User: The target is a response regulatory domain-containing protein from Rhizobiaceae.

Target sequence: MRILVVDREFLVAMEVEAVLAEALPCEVQIATPRNYAVELERARFNVIVIDSALIDAENGEAARRLRASGAGLVFTTLGFEDMAGMQGWDGITVVSKPFDDHHLVEAVKNAARV

Starting antibody Fv, numbered sequentially along each chain: VH: QVQLVQSGAEVKKPGSSVKVSCKASGGFFGSLGLSWVRQAPGQGLEYLGYIVPQFDTTRYNQKFKGRVTITADKSTSTAYMELSSLRSEDTAVYYCARGTGWSQEPGQLQYWGQGTMVTVSS VL: DVVMTQSPLSLPVTLGQPASISCRSSQSPVDSKRHIQRYWFQQRPGQSPRRLIYKGSNRDSGVPDRFSGSGSGTDFTLKISRVEAEDVGVYYCMQSYQGLTTFGQGTKLEIK

Predicted structure:
């Protein structure tokens, strides 16, 4: 399973990688908001774990890129608004920071199922 | 394959600075942590710090507080370690090291440069 | 700061016999078990260090299966089931926690 993790904070992205690599047979790549589009062009991913703050519009450029990738999606958030789900992203799991390991792992496993 | 090629040996006087380079080939330079490690003659390995160029993130071993600066130039795939206010105890072989393209943790240290001898003598 | 303590510091071994090197971290693993990564390195005389074991028990490519890493909590161990002449060198444990990395003092393995 190939996973892309997108977060502006290196230590957050590294924590996600550590949790997933311990629990799943996976290969994790991390990227920043400014660079993840390049990584999507270079490789295909089964799941993208991405900070919900990067989705500033339901039909914006980030939204179109994520939908076009064909990958399963998991959103991460610090914001309590996003815990109830995100408009335009029905059925996409949102995982709060700091991460509960079990919740994050299950979210990724579910996102990998198409 | 990842290869790390370091700059040549240097002889420095106390109180001066040294800047060691590490040119990487293979893998994604900007997305991987690159670490610096040193080894004084007859002694063990000592971690200096790391850089993750994509995140503009550096972290340093507190022992070297303010004396070590790690930078990177993405256009040349080259990392640099500068150590200032040199002392005789800074005489060591300085290594750069990094992981594979699939793990971004700075502590991976799978690939090592050949080492750069820095000698600090009066 | 984290201190990594290796034991023994000097390890004379007869060819073909097993060897074991212990490493203890001063940092509690309870709060950070998922963030602590454990590594073993070999340094042959005159060479750069070589990674043997990564993330607890995984052997690096080209590392013979006579090398194994194990451990839990603050304690972890490198074992060599049958020491060969090529195994002479210094062995370092290493811990990585939240990107901060610490080496043990090293264990010099010699053939007696």
């Amino acid at each position: 399973m190939r996973i892309l993790v997108v977060d502006r904070e290196f230590l957050v992205a590294m924590e996600v990688e550590a949790v997933l690599a311990e629990a799943l047979p996976c290969e994790v790549q991390i990227a920043t908001p400014r660079n993840y589009a390049v990584e999507l062009e270079r490789a295909r991913f089964n799941v993208i774990v991405i900070d919900s703050a990067l989705i500033d519009a339901e039909n914006g450029e980030a939204a179109r890129r994520l939908r076009a990738s064909g990958a399963g999606l998991v959103f991460t958030t610090l914001g309590f608004e996003d815990m109830a789900g995100m408009q335009g992203w029905d059925g996409i799991t949102v995982v709060s920071k700091p991460f509960d390991d079990h919740h994050l792992v299950e979210a990724v496993k579910n996102a990998a199922r198409v | 394959q990842v290869q790390l090629v370091q700059s040549g040996a240097e002889v420095k006087k106390p109180g001066s600075s040294v800047k060691v380079s590490c040119k990487a080939s293979g893998g994604f330079f900007g997305s991987l942590g690159l670490s610096w490690v040193r080894q004084a003659p007859g002694q063990g390995l000592e971690y200096l710090g790391y850089i993750v160029p994509q995140f503009d993130t550096t972290r340093y071993n507190q022992k070297f507080k303010g004396r070590v600066t790690i930078t990177a130039d993405k256009s040349t795939s080259t990392a640099y370690m500068e150590l200032s206010s040199l002392r005789s105890e800074d005489t060591a072989v300085y290594y750069c090291a990094r992981g594979t393209g699939w793990s971004q943790e700075p502590g991976q240290l799978q690939y090592w440069g050949q080492g750069t001898m820095v000698t600090v003598s009066s | 700061d984290v201190v990594m303590t290796q034991s023994p510091l000097s390890l004379p071994v007869t060819l073909g016999q097993p060897a074991s090197i212990s490493c203890r971290s001063s940092q509690s693993p309870v709060d950070s078990k998922r963030h602590i990564q454990r590594y073993w390195f070999q340094q042959r005389p005159g060479q750069s260090p070589r990674r043997l074991i990564y993330k607890g028990s995984n052997r690096d490519s080209g590392v013979p299966d006579r090398f194994s890493g194990s451990g839990s909590g603050t304690d972890f161990t490198l074992k060599i089931s049958r020491v060969e002449a090529e195994d002479v060198g210094v062995y370092y444990c290493m811990q990585s926690y939240q990107g901060l990395t610490t080496f043990g003092q090293g264990t010099k393995l010699e053939i007696k």

Expert: All structures and binding effects discussed here are computed rather than measured.

User: After heavy-chain E105I, does the antibody bind more or less avidly?

Expert: More avidly, the predictions suggest. In CDR-H3, glutamate only grazes target M14 and E17, whereas isoleucine rests against both and against A18. A nonpolar side chain probably suits this helix better than a negative charge beside E17. This variant becomes the parent sequence.

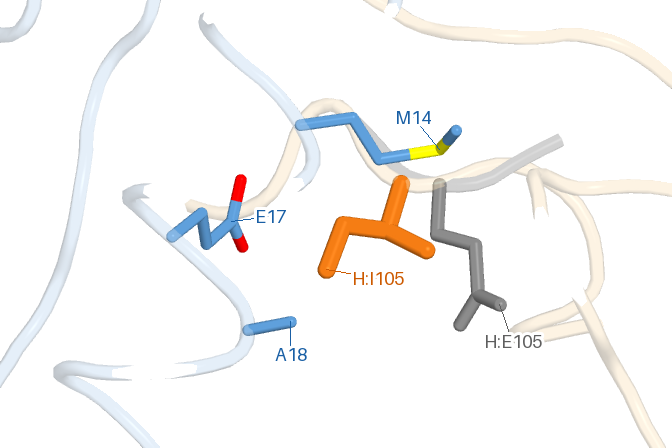
Heavy-chain E105I beside target M14, E17 and A18, with the old side chain gray, the new one orange and target residues blue. Dashes in these pictures mark polar contacts in a single prediction; some don't hold up in repeat predictions, and the text doesn't count them.

User: Is heavy-chain Q54D likely to reinforce the interaction?

Expert: Yes, reinforcement is predicted. The CDR-H2 glutamine lies against target T32 and hydrogen-bonds to N35. Aspartate keeps that bond and trades the packing for a backbone hydrogen bond with target R34, whose positive charge may also favor an acidic neighbor. The change is kept.

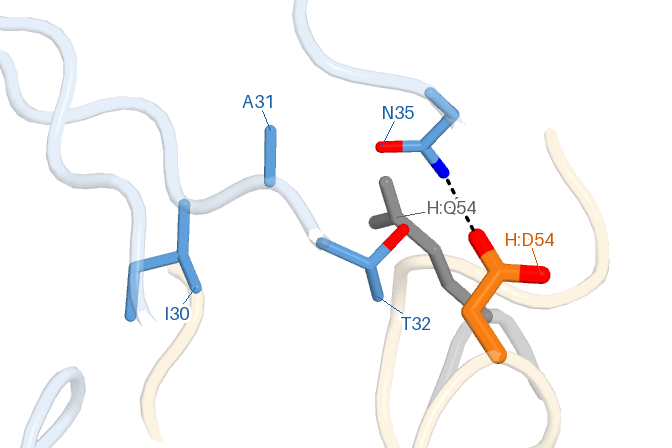
Heavy-chain Q54D with target I30, A31, T32 and N35.

User: Rate heavy-chain D54N+T57V as positive, negative or null for affinity.

Expert: Negative, by prediction. Asparagine loses the hydrogen bonds to target R34 and N35, while position 57, also in CDR-H2, touches target F10 with either side chain. The lost bonds are a plausible cause, though this variant does not separate the changes. Neither is kept.

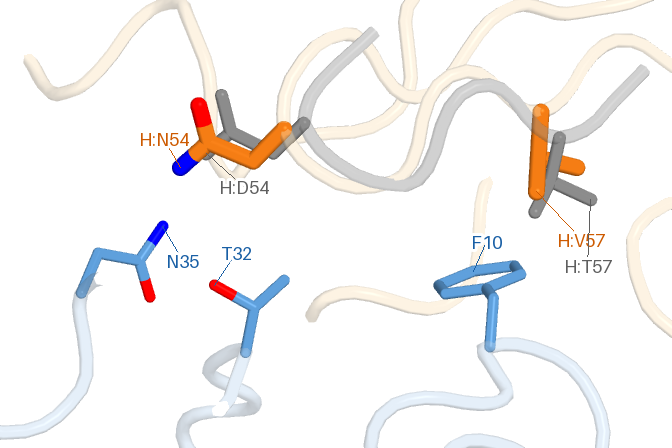
Heavy-chain D54N+T57V with target F10, T32 and N35.

User: Classify heavy-chain F28T + light-chain Q98R as affinity-enhancing, affinity-reducing or neutral.

Expert: Neutral, as modelled. In CDR-H1, threonine gives up most of the contact with target R42. In CDR-L3, arginine exchanges packing against target M14 for a salt bridge to E15, while light-chain H35 loses hydrogen bonds to target E22 and D101. Gains and losses may cancel, and the parent sequence stays.

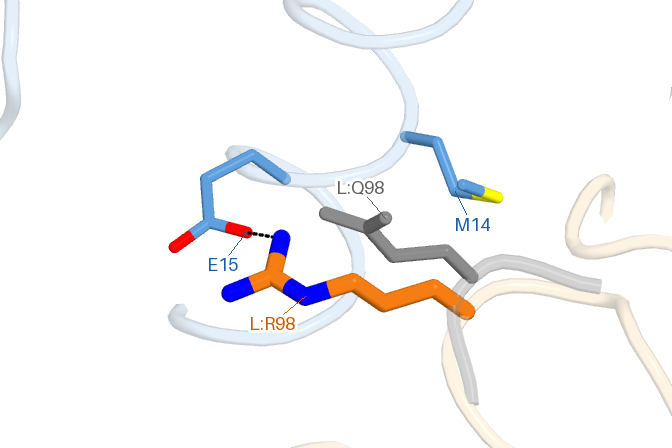
Light-chain Q98R with target M14 and E15.

User: Does heavy-chain F55L give the target a stronger partner than the parent sequence?

Expert: No, a far weaker one is predicted. The CDR-H2 phenylalanine nestles against target R8, E9, F10, I30 and T32. With leucine, the antibody cannot be placed reliably, perhaps because a smaller side chain cannot cover what the flat ring does. Phenylalanine stays.

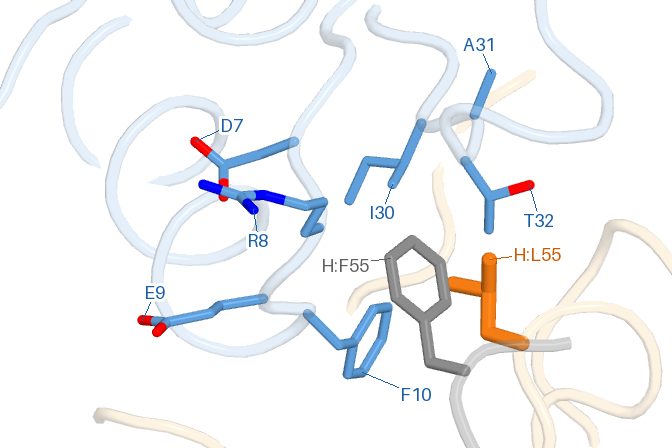
Heavy-chain F55L with target R8, E9, F10, I30 and T32.

User: Is binding tighter or looser after heavy-chain F28S?

Expert: Apparently neither, as computed binding is about unchanged. Serine loses the ring's contact with target R42, and light-chain H35 loses its bond to target D101, so both contacts seem dispensable here. The change is not adopted.

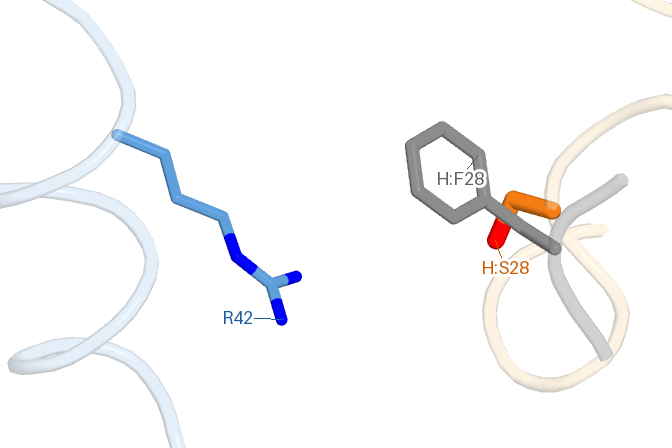
Heavy-chain F28S with target R42.

User: Would heavy-chain Q104L reinforce the interaction?

Expert: No, it is expected to undermine it. This CDR-H3 glutamine touches target Q29 and I30 and makes a backbone hydrogen bond with E17. Leucine retains only the I30 contact, and its heavy-chain neighbors suffer too: S103 loses its bond to E17, and I105 its contact with target A18. A new salt bridge from light-chain K55 to E17 apparently cannot compensate, so glutamine stays.

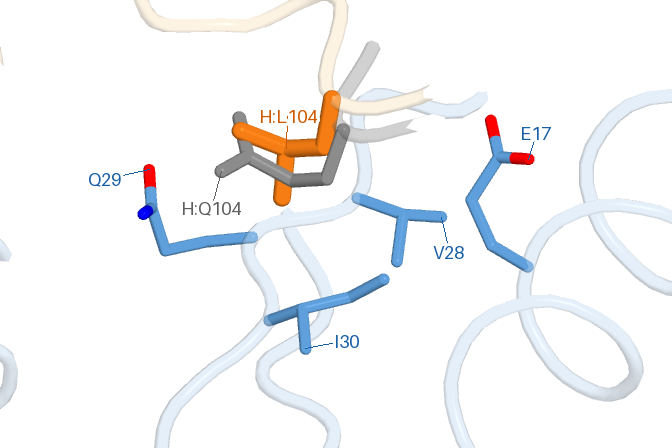
Heavy-chain Q104L with target E17, V28, Q29 and I30.

User: Is heavy-chain Y50N+Q104L positive, negative or null for affinity?

Expert: Strongly negative in the predictions, with no dependable bound arrangement. Y50 in CDR-H2 only brushes target F10, L11 and M14, yet the pair fares worse than Q104L alone. Those faint contacts do not explain the difference, though the tyrosine might support the binding loops. Both changes are dropped.

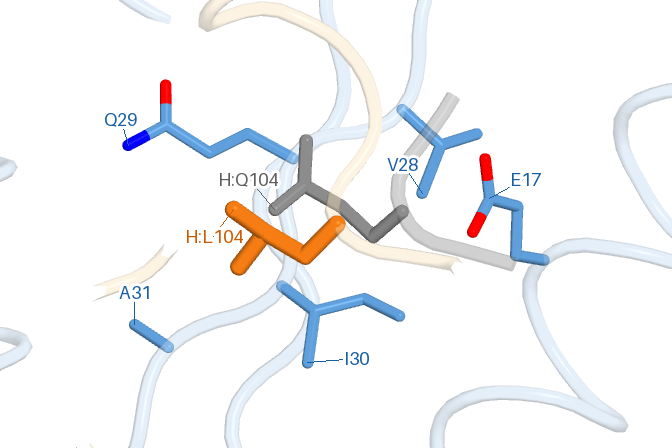
Heavy-chain Q104L with target E17 and V28 through A31.

User: How would you classify heavy-chain I105L?

Expert: As affinity-reducing, by computation. Leucine still meets target E17 and A18 but loses M14, as does light-chain Q98. Since the two side chains are equal in size and both nonpolar, branching probably matters for the fit against this helix. Isoleucine stays.

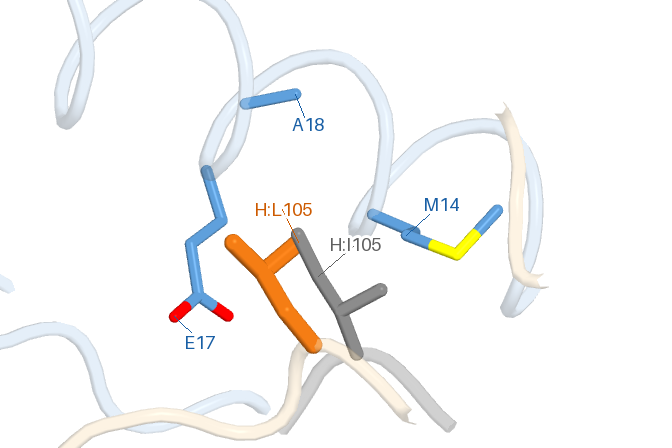
Heavy-chain I105L with target M14, E17 and A18.

User: Does heavy-chain T57V+P106S make a stronger partner than the parent sequence?

Expert: Yes, a far stronger one is predicted. Position 57 still touches target F10, while position 106 in CDR-H3 leaves F10 and, as serine, hydrogen-bonds to target E27. The loop sits differently: heavy-chain Q104 moves from target E17 and I30 to F10 and M14, and heavy-chain I105 leaves M14. Removing proline's backbone constraint may allow this shift. Both changes enter the parent sequence.

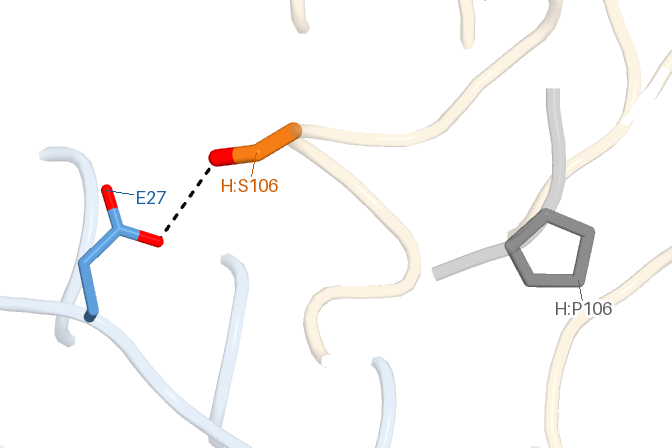
Heavy-chain P106S with target E27, the old antibody overlaid on the new pose.

User: After heavy-chain V57T, is binding more or less avid?

Expert: Neither, with predicted binding about level. The similarly shaped valine and threonine both lie against target F10. Because this reversal leaves P106S in place, it points to that change as the source of the preceding gain. The parent sequence retains valine.

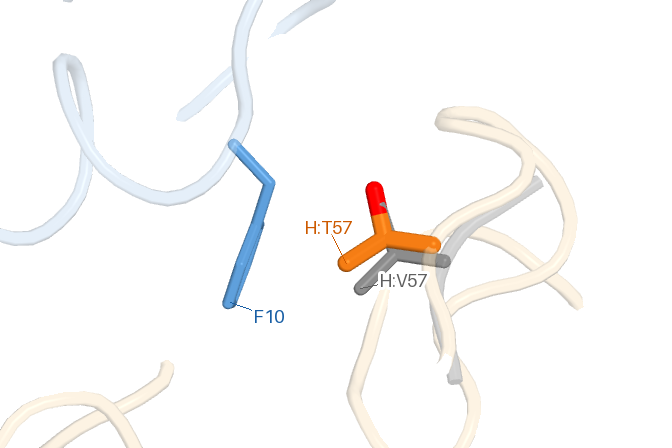
Heavy-chain V57T with target F10.

User: Is the interaction likely to be reinforced by heavy-chain S103H?

Expert: No, it is predicted to weaken. Serine's hydrogen bond to target E17 gives way to histidine resting against E27. Heavy-chain Q104 regains its contacts with target E17 and I30, and heavy-chain I105 with M14, suggesting that the bulkier residue pushes the loop toward its earlier arrangement. Serine stays.

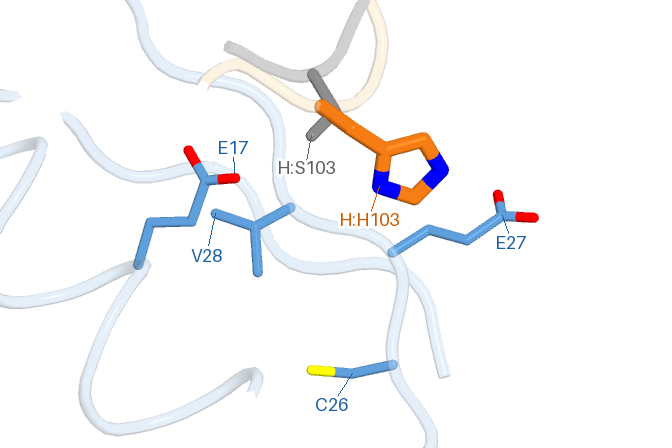
Heavy-chain S103H with target E17, C26, E27 and V28.

User: Rate heavy-chain F55R+S103I for affinity.

Expert: Strongly negative, as computed, and no trustworthy complex emerges. The pair removes both the ring lying against target F10, I30 and T32 and the hydroxyl bonded to E17. Either loss could matter, given the single changes at these positions. Neither change is kept.

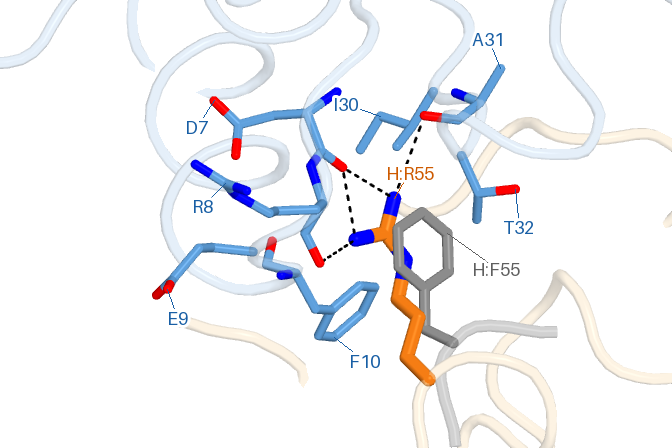
Heavy-chain F55R with target D7 through F10 and I30 through T32.

User: Is heavy-chain F28T alone affinity-enhancing, affinity-reducing or neutral?

Expert: Neutral, by prediction. The contact with target R42 disappears and threonine finds no lasting replacement, while heavy-chain W102 picks up target E27 and V28. The ring again seems optional, and the parent sequence is unchanged.

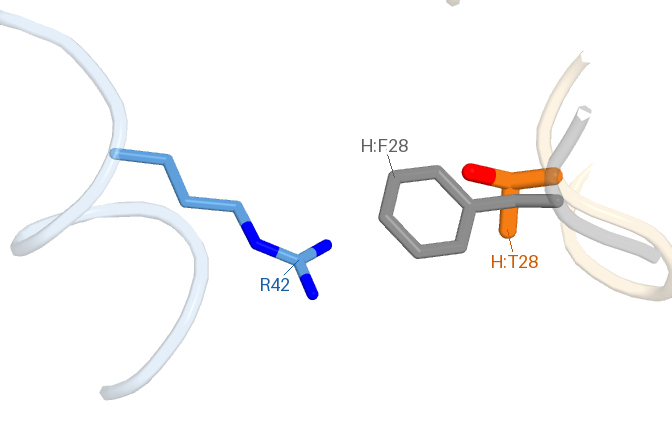
Heavy-chain F28T with target R42.

User: Does heavy-chain Q104F give the target a stronger partner?

Expert: No, a roughly equivalent one is expected. Phenylalanine keeps glutamine's contacts with target F10 and M14 and adds a backbone hydrogen bond with E17, without evident benefit. Leucine's poorer result comes from a different loop arrangement, so tolerance here may depend on context as well as shape. Glutamine stays.

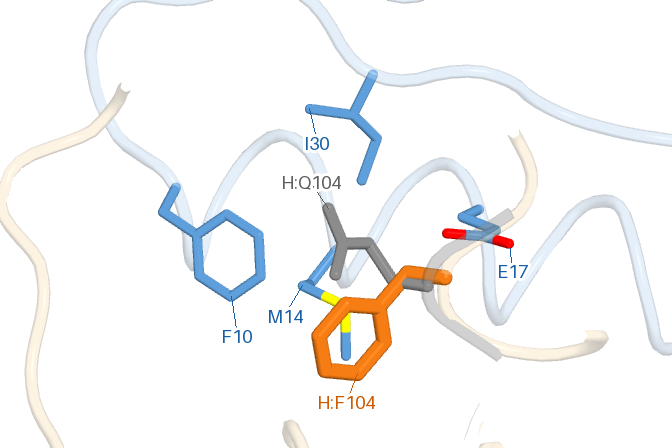
Heavy-chain Q104F with target F10, M14, E17 and I30.

User: Which sequence ranks best overall, and what does this target want from a binder?

Expert: Heavy-chain Q54D+T57V+E105I+P106S is the best design, with a confidently modelled interface and far better predicted binding than the start.

Final sequence: VH: QVQLVQSGAEVKKPGSSVKVSCKASGGFFGSLGLSWVRQAPGQGLEYLGYIVPDFDVTRYNQKFKGRVTITADKSTSTAYMELSSLRSEDTAVYYCARGTGWSQISGQLQYWGQGTMVTVSS VL: DVVMTQSPLSLPVTLGQPASISCRSSQSPVDSKRHIQRYWFQQRPGQSPRRLIYKGSNRDSGVPDRFSGSGSGTDFTLKISRVEAEDVGVYYCMQSYQGLTTFGQGTKLEIK

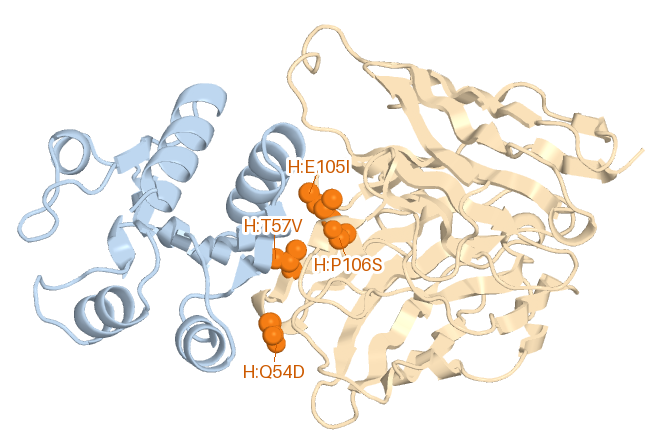
The final complex, with the target pale blue, the antibody pale orange and side chains that differ from the start as orange spheres.

The predictions favor a largely nonpolar cradle around target F10, formed by heavy-chain Y50, V52, F55 and V57. Position 55 does best with its aromatic ring, which also reaches target I30 and T32, and Y50 seems worth keeping, although it is changed only in a pair. Aspartate is preferred at heavy-chain 54, though its hydrogen bonds are not evident in the final complex.

In heavy-chain CDR-H3, they favor a small hydrogen-bonding serine at 103 for target E17, a beta-branched isoleucine at 105 against E17 and A18, and serine over proline at 106 for E27. Light-chain H35 and K55 add polar contacts with the target's acidic E22, D101 and E27.

There is latitude on the heavy chain at 28, at 57 between valine and threonine, and at 104 between glutamine and phenylalanine. The predictions argue against losing the ring at 55, adding bulk at 103 and, at least in the earlier loop arrangement, placing leucine at 104 or either glutamate or leucine at 105.